Q: How does the starting nanobody sit on its target, an Asn/Gln amidotransferase domain-containing protein from unclassified Candidatus Nanohaloarchaea?

Target, possibly a single domain: MDDSQIAEIAIQNQSDLSSEELAVRQANQVEGLQVNDEGEVESFNGDKKEILSQLVEKYEEMMGNVATNLIAEEMKNRDVEASELPEKLSEKI

Starting nanobody: QVQLVESGGGLVQAGGSLRLSCAASGFTFSPSAMAWYRQAPGKEREWVAAIIIKRDRTRYADSVKGRFTISRDNAKNTVYLQMNSLKPEDTAVYYCNVLVLPDPLTILQYWGQGTQVTVSA

Predicted structure:
């Protein structure tokens, strides 16, 4: 699974928990990440784990660790390898 | 005047069961998620289970998966936590948490006062 697909899983999970507009707005604040209004990644420029970690941190700051735990569960359900994930997610799978 | 009222806590022997309830009232907006957290003495509050309302989906922390079931009454803003096969490690204050979005860019969180669950060996 590529970097953009992993980021899109996190964004979609947050969209279900909150709103699509809020999830996308927060994602677009991550340096190196650009996301369209439908939650699709348009650019992913930089270190994979650093970008994914910053994305998860923004969602956690907004909603607490329920955001982080739900993203980790979805990654596990999709068989994303722990080695592809930042520590904040990999430690929960 | 938002109110979350937990009930159903108590003392139970290991292997037993309890059912927690959280009645939510006074909301102007429908919840986006309802969840249970717990906090044991000297530990940080940890997430236990959640319902994501938009998708009608439930999720569980690994430590309770297969033993706990979160549910809600669709006619009321009431969420339940059925706790089976209880262990001493489940001893904690259990908190109800409700998330609402009054508009697409705003999240509000509400917390109950907590209900004590004590599991004796």
């Amino acid at each position: 699974m590529d970097d953009s697909q992993i980021a899109e899983i996190a964004i979609q999970n947050q969209s279900d928990l909150s709103s699509e507009e809020l999830a996308v707005r927060q994602a677009n604040q991550v340096e190196g990440l650009q996301v369209n209004d439908e939650g699709e990644v348009e650019s992913f420029n930089g270190d994979k784990k650093e970008i994914l970690s910053q994305l998860v941190e923004k969602y956690e700051e907004m909603m607490g660790n329920v955001a982080t735990n739900l993203i980790a569960e979805e990654m596990k359900n999709r068989d994303v390898e722990a080695s592809e994930l930042p520590e904040k997610l990999s430690e929960k799978i | 005047q938002v109110q979350l009222v937990e009930s159903g806590g108590g003392l139970v022997q290991a292997g037993g069961s309890l059912r927690l309830s959280c009645a939510a009232s006074g909301f102007t907006f429908s919840p986006s998620a309802m969840a249970w957290y717990r906090q044991a003495p000297g530990k940080e509050r940890e997430w236990v289970a959640a319902i994501i309302i938009k998708r009608d989906r439930t999720r569980y922390a690994d430590s309770v998966k297969g033993r706990f079931t979160i549910s809600r009454d669709n006619a009321k803003n009431t969420v339940y936590l059925q706790m089976n096969s209880l262990k001493p490690e489940d001893t904690a204050v259990y908190y109800c948490n409700v998330l609402v979005l009054p508009d697409p860019l705003t999240i509000l969180q509400y917390w109950g006062q907590g209900t004590q669950v004590t599991v004796s060996a």

A: It lies against a mostly helical surface. In CDR3, Leu99, Leu101, Leu105 and Ile107 cover a patch including target Leu17, Ser18, Leu22 and Met63. Framework Tyr37 and Trp47 meet target Val66 and Leu70, respectively, while CDR2's Arg55 and Arg59 form salt bridges with target Asp16 and Glu74. Numbering is sequential along each chain, not an antibody scheme. All structures and outcomes here come from computation rather than measurement.

Q: Each step builds on the best design so far, the incumbent. What does R55G+L105T do?

A: Predicted binding is reduced. Gly55 gives up the salt bridge to target Asp16, although binder Lys54 and Arg57 form replacements. Thr105 only grazes target Leu22 and Arg25, where leucine lay against both and Glu21. Either mutation could be responsible.

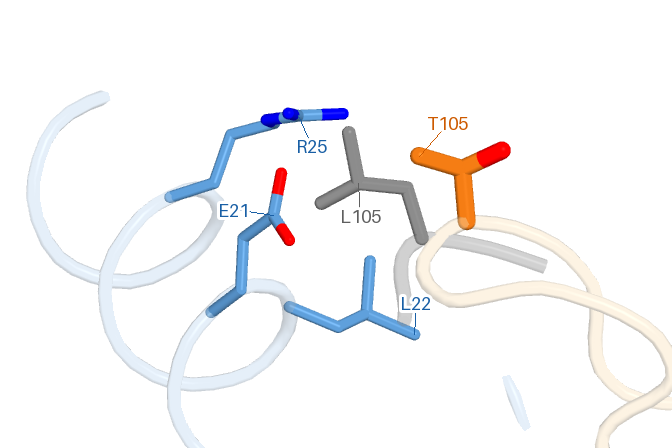
L105T beside target Glu21, Leu22 and Arg25, with the old side chain gray, the new one orange and target residues blue. Throughout, dashed lines are the polar contacts of just the one model drawn; some don't hold up in repeat predictions, and the text doesn't count them.

Q: What about A33G+P102V?

A: It ranks higher and becomes the incumbent. Position 33 in CDR1 brushes target Leu17 before and after, and position 102 in CDR3 has no lasting contact either way. The contacts don't explain the gain.

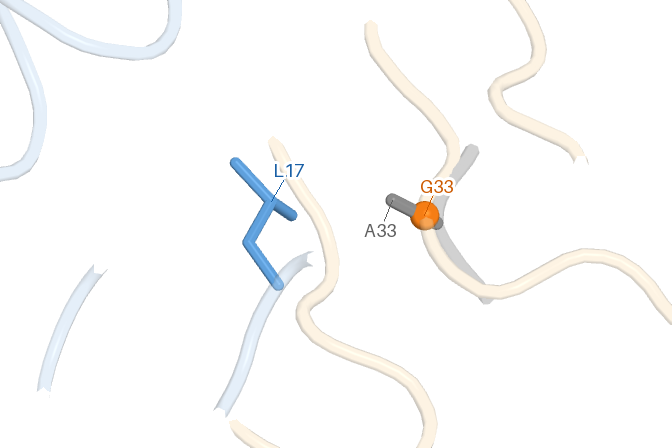
A33G near target Leu17.

Q: And S32N+Q109N?

A: Predicted affinity falls sharply. In CDR1, Asn32 keeps serine's hydrogen bond to the backbone of target Leu17 and adds one to that of Ser18. In CDR3, the shorter Asn109 loses glutamine's packing and hydrogen bond with target Met63. The two effects can't be separated.

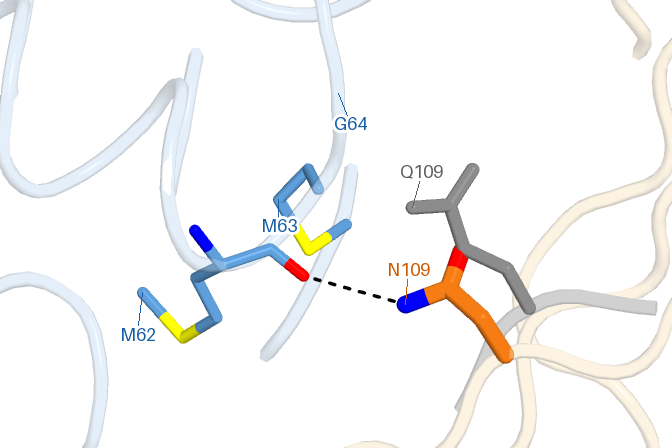
Q109N with target Met62, Met63 and Gly64.

Q: How does S32Y+R57K+R59N fare?

A: It scores far below the incumbent. Tyr32 rests on target Ser18 but loses the hydrogen bond to Leu17. Asn59 still meets target Leu70 but, being neutral, cannot form the salt bridge to Glu74. Binder Lys57 takes that bridge over, apparently without making up for the losses.

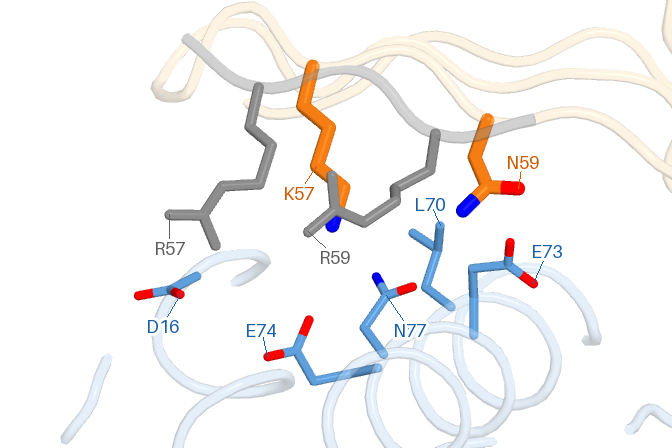
R59N and R57K with target Asp16, Leu70, Glu73 and Glu74.

Q: What happens with A50V+R59G+L105I?

A: It underperforms in silico. Val50 in CDR2 reaches target Val66 as well as Leu70, but Gly59 has no side chain to cover target Leu70 or pair with Glu74. Ile105 keeps target Glu21 and Arg25 while losing Leu22. These losses may outweigh the added packing.

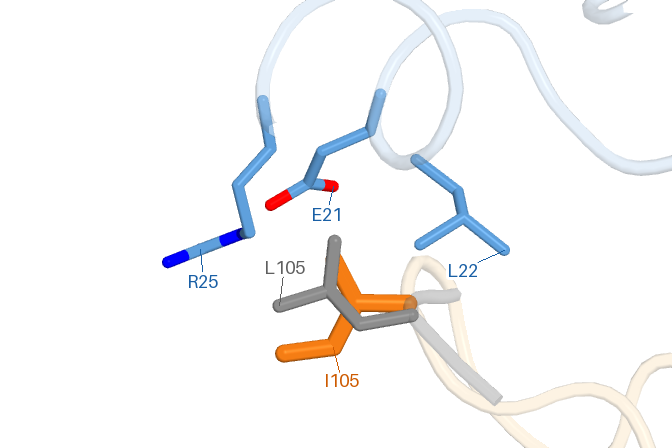
L105I beside target Glu21, Leu22 and Arg25.

Q: And G33L+I107D?

A: This pair ranks lower. Leu33, despite its size, only skims the target. Ile107 nestled against target Ser18, Leu22, Met62 and Met63, whereas aspartate retains just Leu22. A charged group probably suits this largely hydrophobic patch poorly, even though the binder's framework gains hydrogen bonds elsewhere.

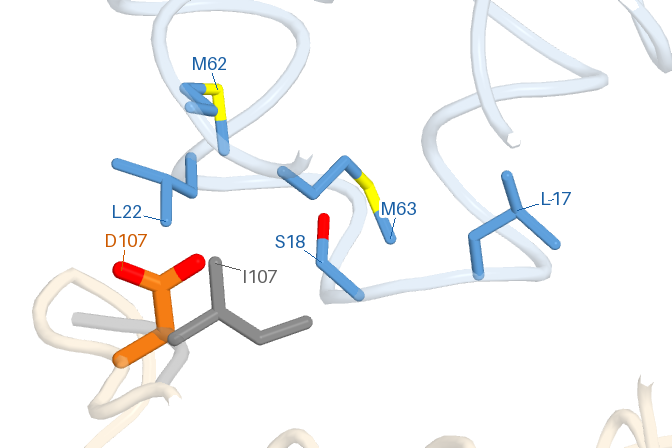
I107D among target Leu17, Ser18, Leu22, Met62 and Met63.

Q: What does L101F+P104I give?

A: Predicted binding is greatly reduced. Phe101 lies on target Ser18 and Ser19 as leucine did, and the backbone of Ile104 keeps the hydrogen bond to target Ser19. The contacts offer no explanation, though removing proline might loosen CDR3.

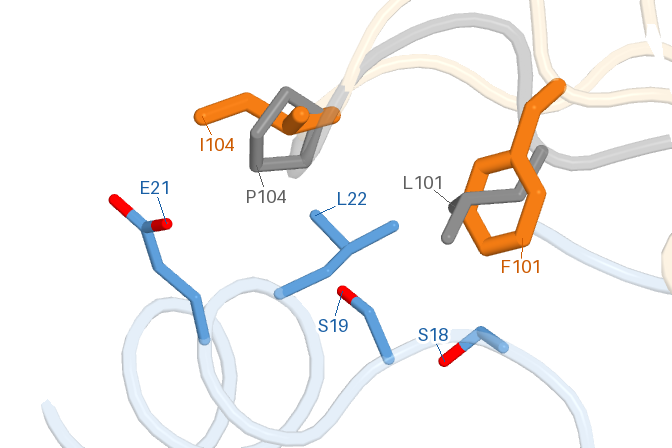
L101F and P104I with target Ser18, Ser19, Glu21 and Leu22.

Q: How about S32N+P104S?

A: It scores below the incumbent. Ser104 keeps the bond to target Ser19 and adds packing and a hydrogen bond with Glu21. Asn32 shifts its bond from target Leu17 to Ser18, and binder Lys54 loses its bond to target Ser15. An added polar contact doesn't guarantee a gain.

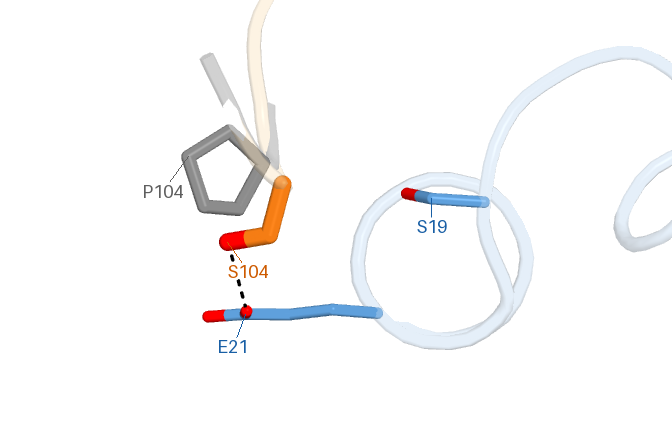
P104S beside target Ser19 and Glu21.

Q: And S32G+L99F?

A: Predicted affinity falls steeply. Gly32 lacks the hydroxyl that bonded to the backbone of target Leu17, and Phe99 trades target Leu17 for Val66 while staying on Met63. Both mutations withdraw from the same residue, which may explain the drop.

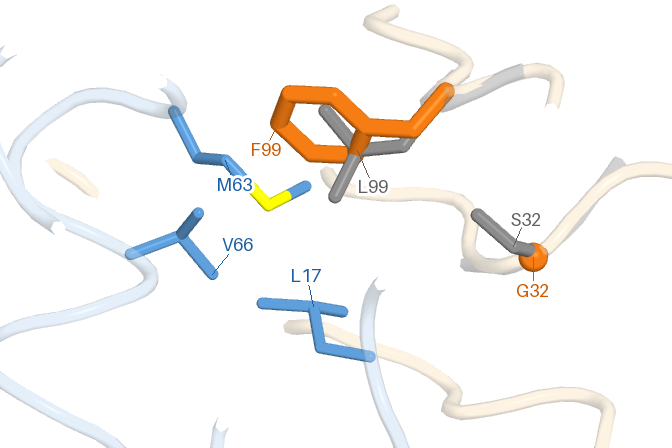
L99F and S32G with target Leu17, Met63 and Val66.

Q: What comes of A50M+L105S?

A: It ranks far lower. Met50 extends beyond target Leu70 to Leu17 and Val66, while binder Leu99 loses target Leu17. Small, polar Ser105 scarcely reaches target Leu22 and Arg25. Crowding at one site and lost packing at the other are both plausible causes.

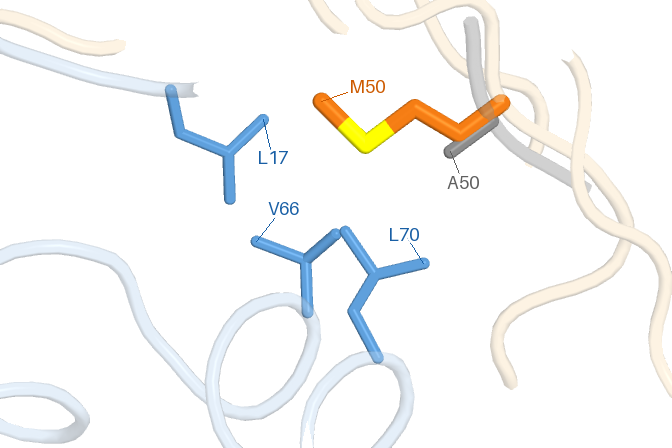
A50M among target Leu17, Val66 and Leu70.

Q: And L105I+I107V?

A: The pair underperforms badly in silico. Ile105 again loses target Leu22, and the shorter Val107 keeps target Leu22 and Met63 but drops Ser18 and Met62. Both remain hydrophobic, so this patch seems to demand reach and shape too.

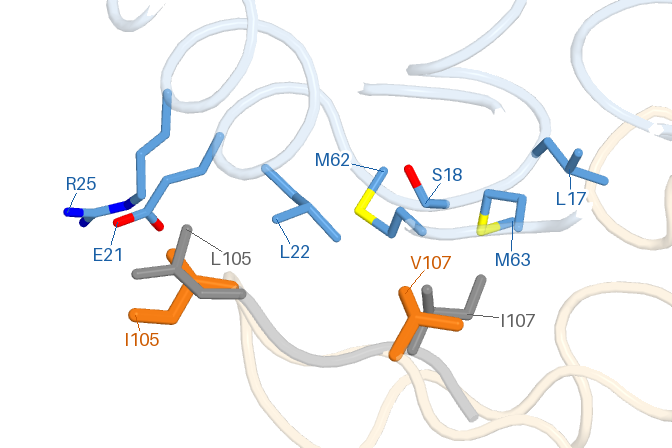
I107V and L105I with target Ser18, Glu21, Leu22, Arg25, Met62 and Met63.

Q: How does F29H+D103S do?

A: Predicted binding is improved, and both mutations carry forward. Neither position holds a stable target contact before or after. Elsewhere, binder Tyr37 and Gln109 gain hydrogen bonds to the backbones of target Asn65 and Met62, respectively, so the benefit may be indirect.

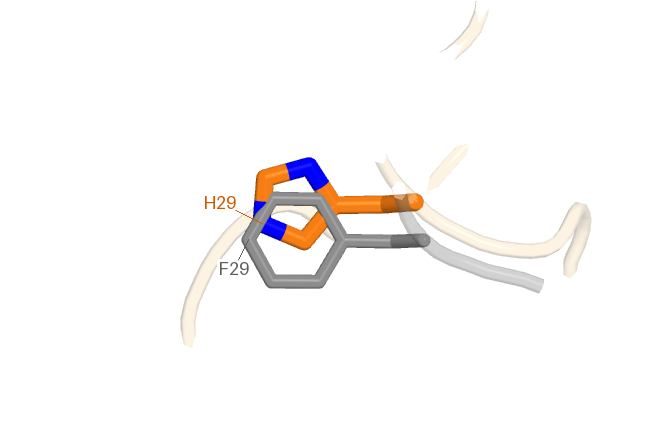
F29H, with no target residue close enough to draw.

Q: What about S32M+T106I?

A: It scores far below the new incumbent. Met32 leans on target Leu17 without serine's hydrogen bond, and Ile106 in CDR3 loses threonine's faint touch on target Leu22. Binder Tyr37 and Lys54 also lose hydrogen bonds. The target backbone near binder position 32 may need a polar partner.

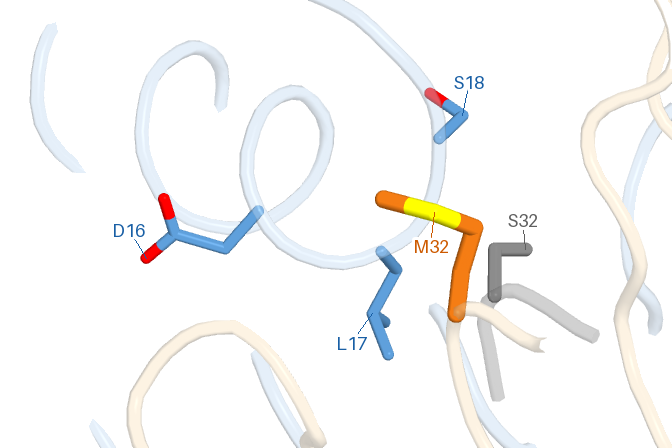
S32M beside target Asp16, Leu17 and Ser18.

Q: And I52L+R59Y?

A: Predicted binding is essentially unchanged, so the incumbent stays. Leu52 in CDR2 covers target Asp16, Leu17 and Leu70 as isoleucine did. Tyr59 keeps target Leu70 and replaces the salt bridge with hydrogen bonds to Asn13 and Glu74, while binder Arg57 now pairs with target Glu74. The exchange looks roughly even.

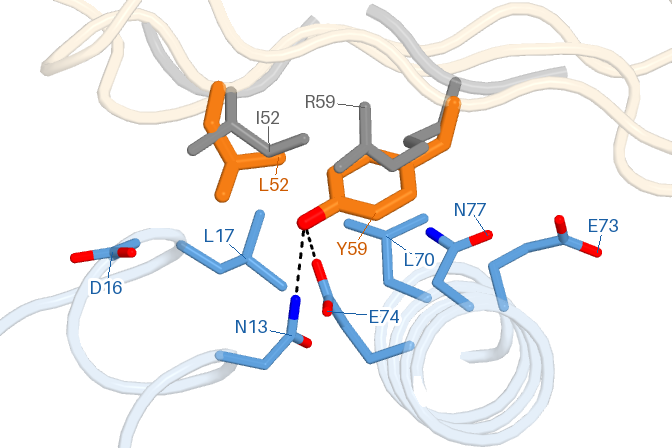
R59Y and I52L with target Asn13, Asp16, Leu17, Leu70 and Glu74.

Q: What does A50R+N97V do?

A: It ranks much lower. Ala50 and CDR3's Asn97 both lightly touched target Val66, but the variant can't be placed reliably, so its contacts are unknown. A long, charged arginine may fit poorly beside hydrophobic target Val66 and Leu70.

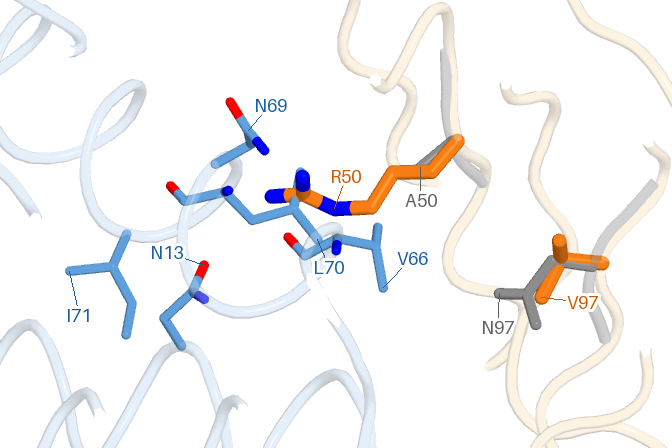
A50R and N97V laid onto the earlier design's pose, near target Asn13, Val66, Asn69, Leu70 and Ile71.

Q: How about S32N+T106I+L108E?

A: Predicted affinity falls. Asn32 moves its hydrogen bond from target Leu17 to Ser18, Ile106 grazes target Leu22 as threonine did, and position 108 in CDR3 has no persistent contact either way. The contacts leave the cause unclear.

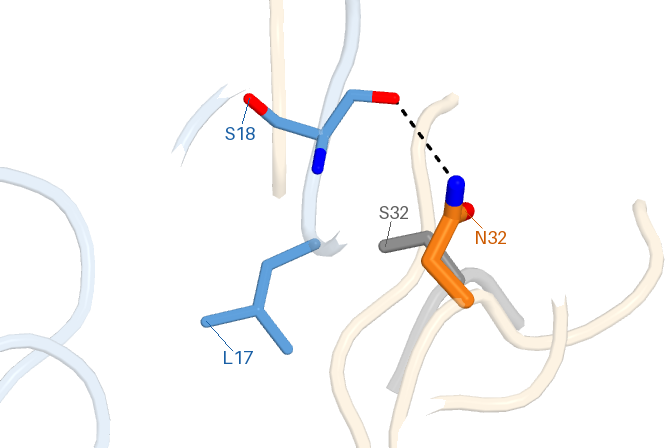
S32N beside target Leu17 and Ser18.

Q: And S32N+M34V+Q109S?

A: It outperforms the incumbent in silico and replaces it. Asn32 again bonds to the backbone of target Ser18, position 34 in CDR1 stays off the interface, and Ser109 abandons glutamine's contacts with target Met62 and Met63. Meanwhile, binder Ala35, Ala50 and Leu105 gain packing on target Val66, Leu70 and Leu22, respectively. Better seating may explain the gain, but no single mutation can take credit.

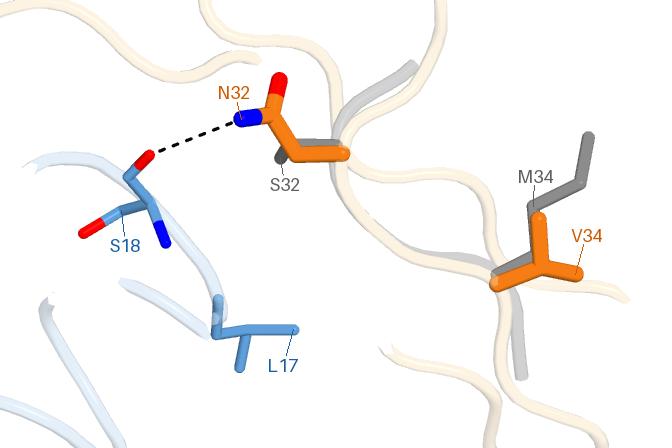
S32N and M34V with target Leu17 and Ser18.

Q: What happens with K54N+R59K+L99Y?

A: Predicted binding is strongly reduced. Lys59 preserves arginine's contacts, including the bridge to target Glu74. Asn54 in CDR2 loses the hydrogen bond to target Ser15 and most contact with Asp16. Tyr99 bonds to the backbone of target Met63 but, like phenylalanine, leaves Leu17 for Val66, suggesting that rings fit poorly here.

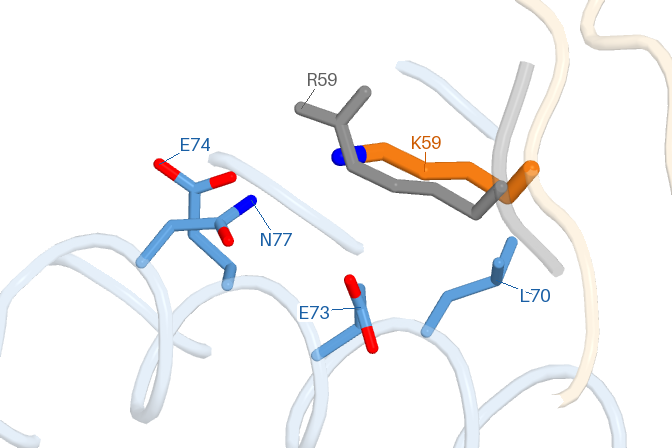
R59K with target Leu70, Glu73, Glu74 and Asn77.

Q: Which design ranks highest overall?

A: The one carrying F29H+S32N+A33G+M34V+P102V+D103S+Q109S. It scores far above the start, with a confidently predicted interface.

Its sequence: QVQLVESGGGLVQAGGSLRLSCAASGFTHSPNGVAWYRQAPGKEREWVAAIIIKRDRTRYADSVKGRFTISRDNAKNTVYLQMNSLKPEDTAVYYCNVLVLVSPLTILSYWGQGTQVTVSA

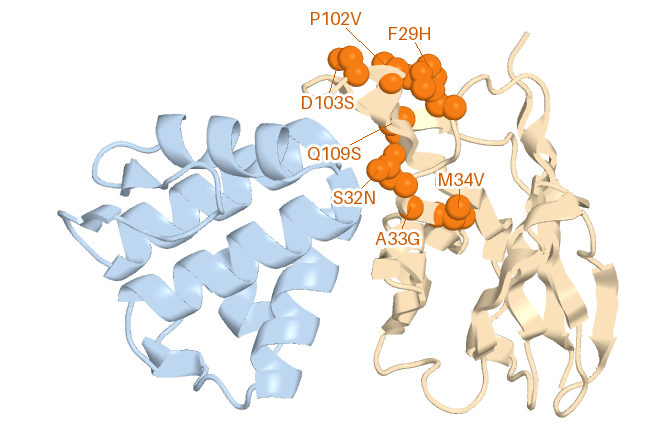
The whole final complex, with the target pale blue, the binder pale orange and side chains that differ from the start as orange spheres.

Q: What does this target want from a binder?

A: Mutations came in groups, so preferences at single positions are inferences. The predictions favor keeping aliphatic Leu99, Leu101, Leu105 and Ile107 over the patch around target Leu17, Leu22 and Met63, with Pro104 in the loop. Binder Tyr37, Trp47 and a small Ala50 cover the helix bearing target Val66 and Leu70, and position 52 appears to accept isoleucine or leucine.

Around that core, they favor serine or asparagine at binder position 32 to bond with the target backbone, though asparagine's result depends on the accompanying mutations. Basic Lys54, Arg55 and Arg59 suit acidic target Asp16 and Glu74, with tyrosine a possible alternative at 59.

Predicted gains come mostly with changes at the edge of the interface or away from it. The predictions disfavor designs with aromatic rings at 99 or 101, shorter, beta-branched or polar replacements for Leu105, valine or aspartate at 107, added bulk at 50, or no hydrogen bond from position 32.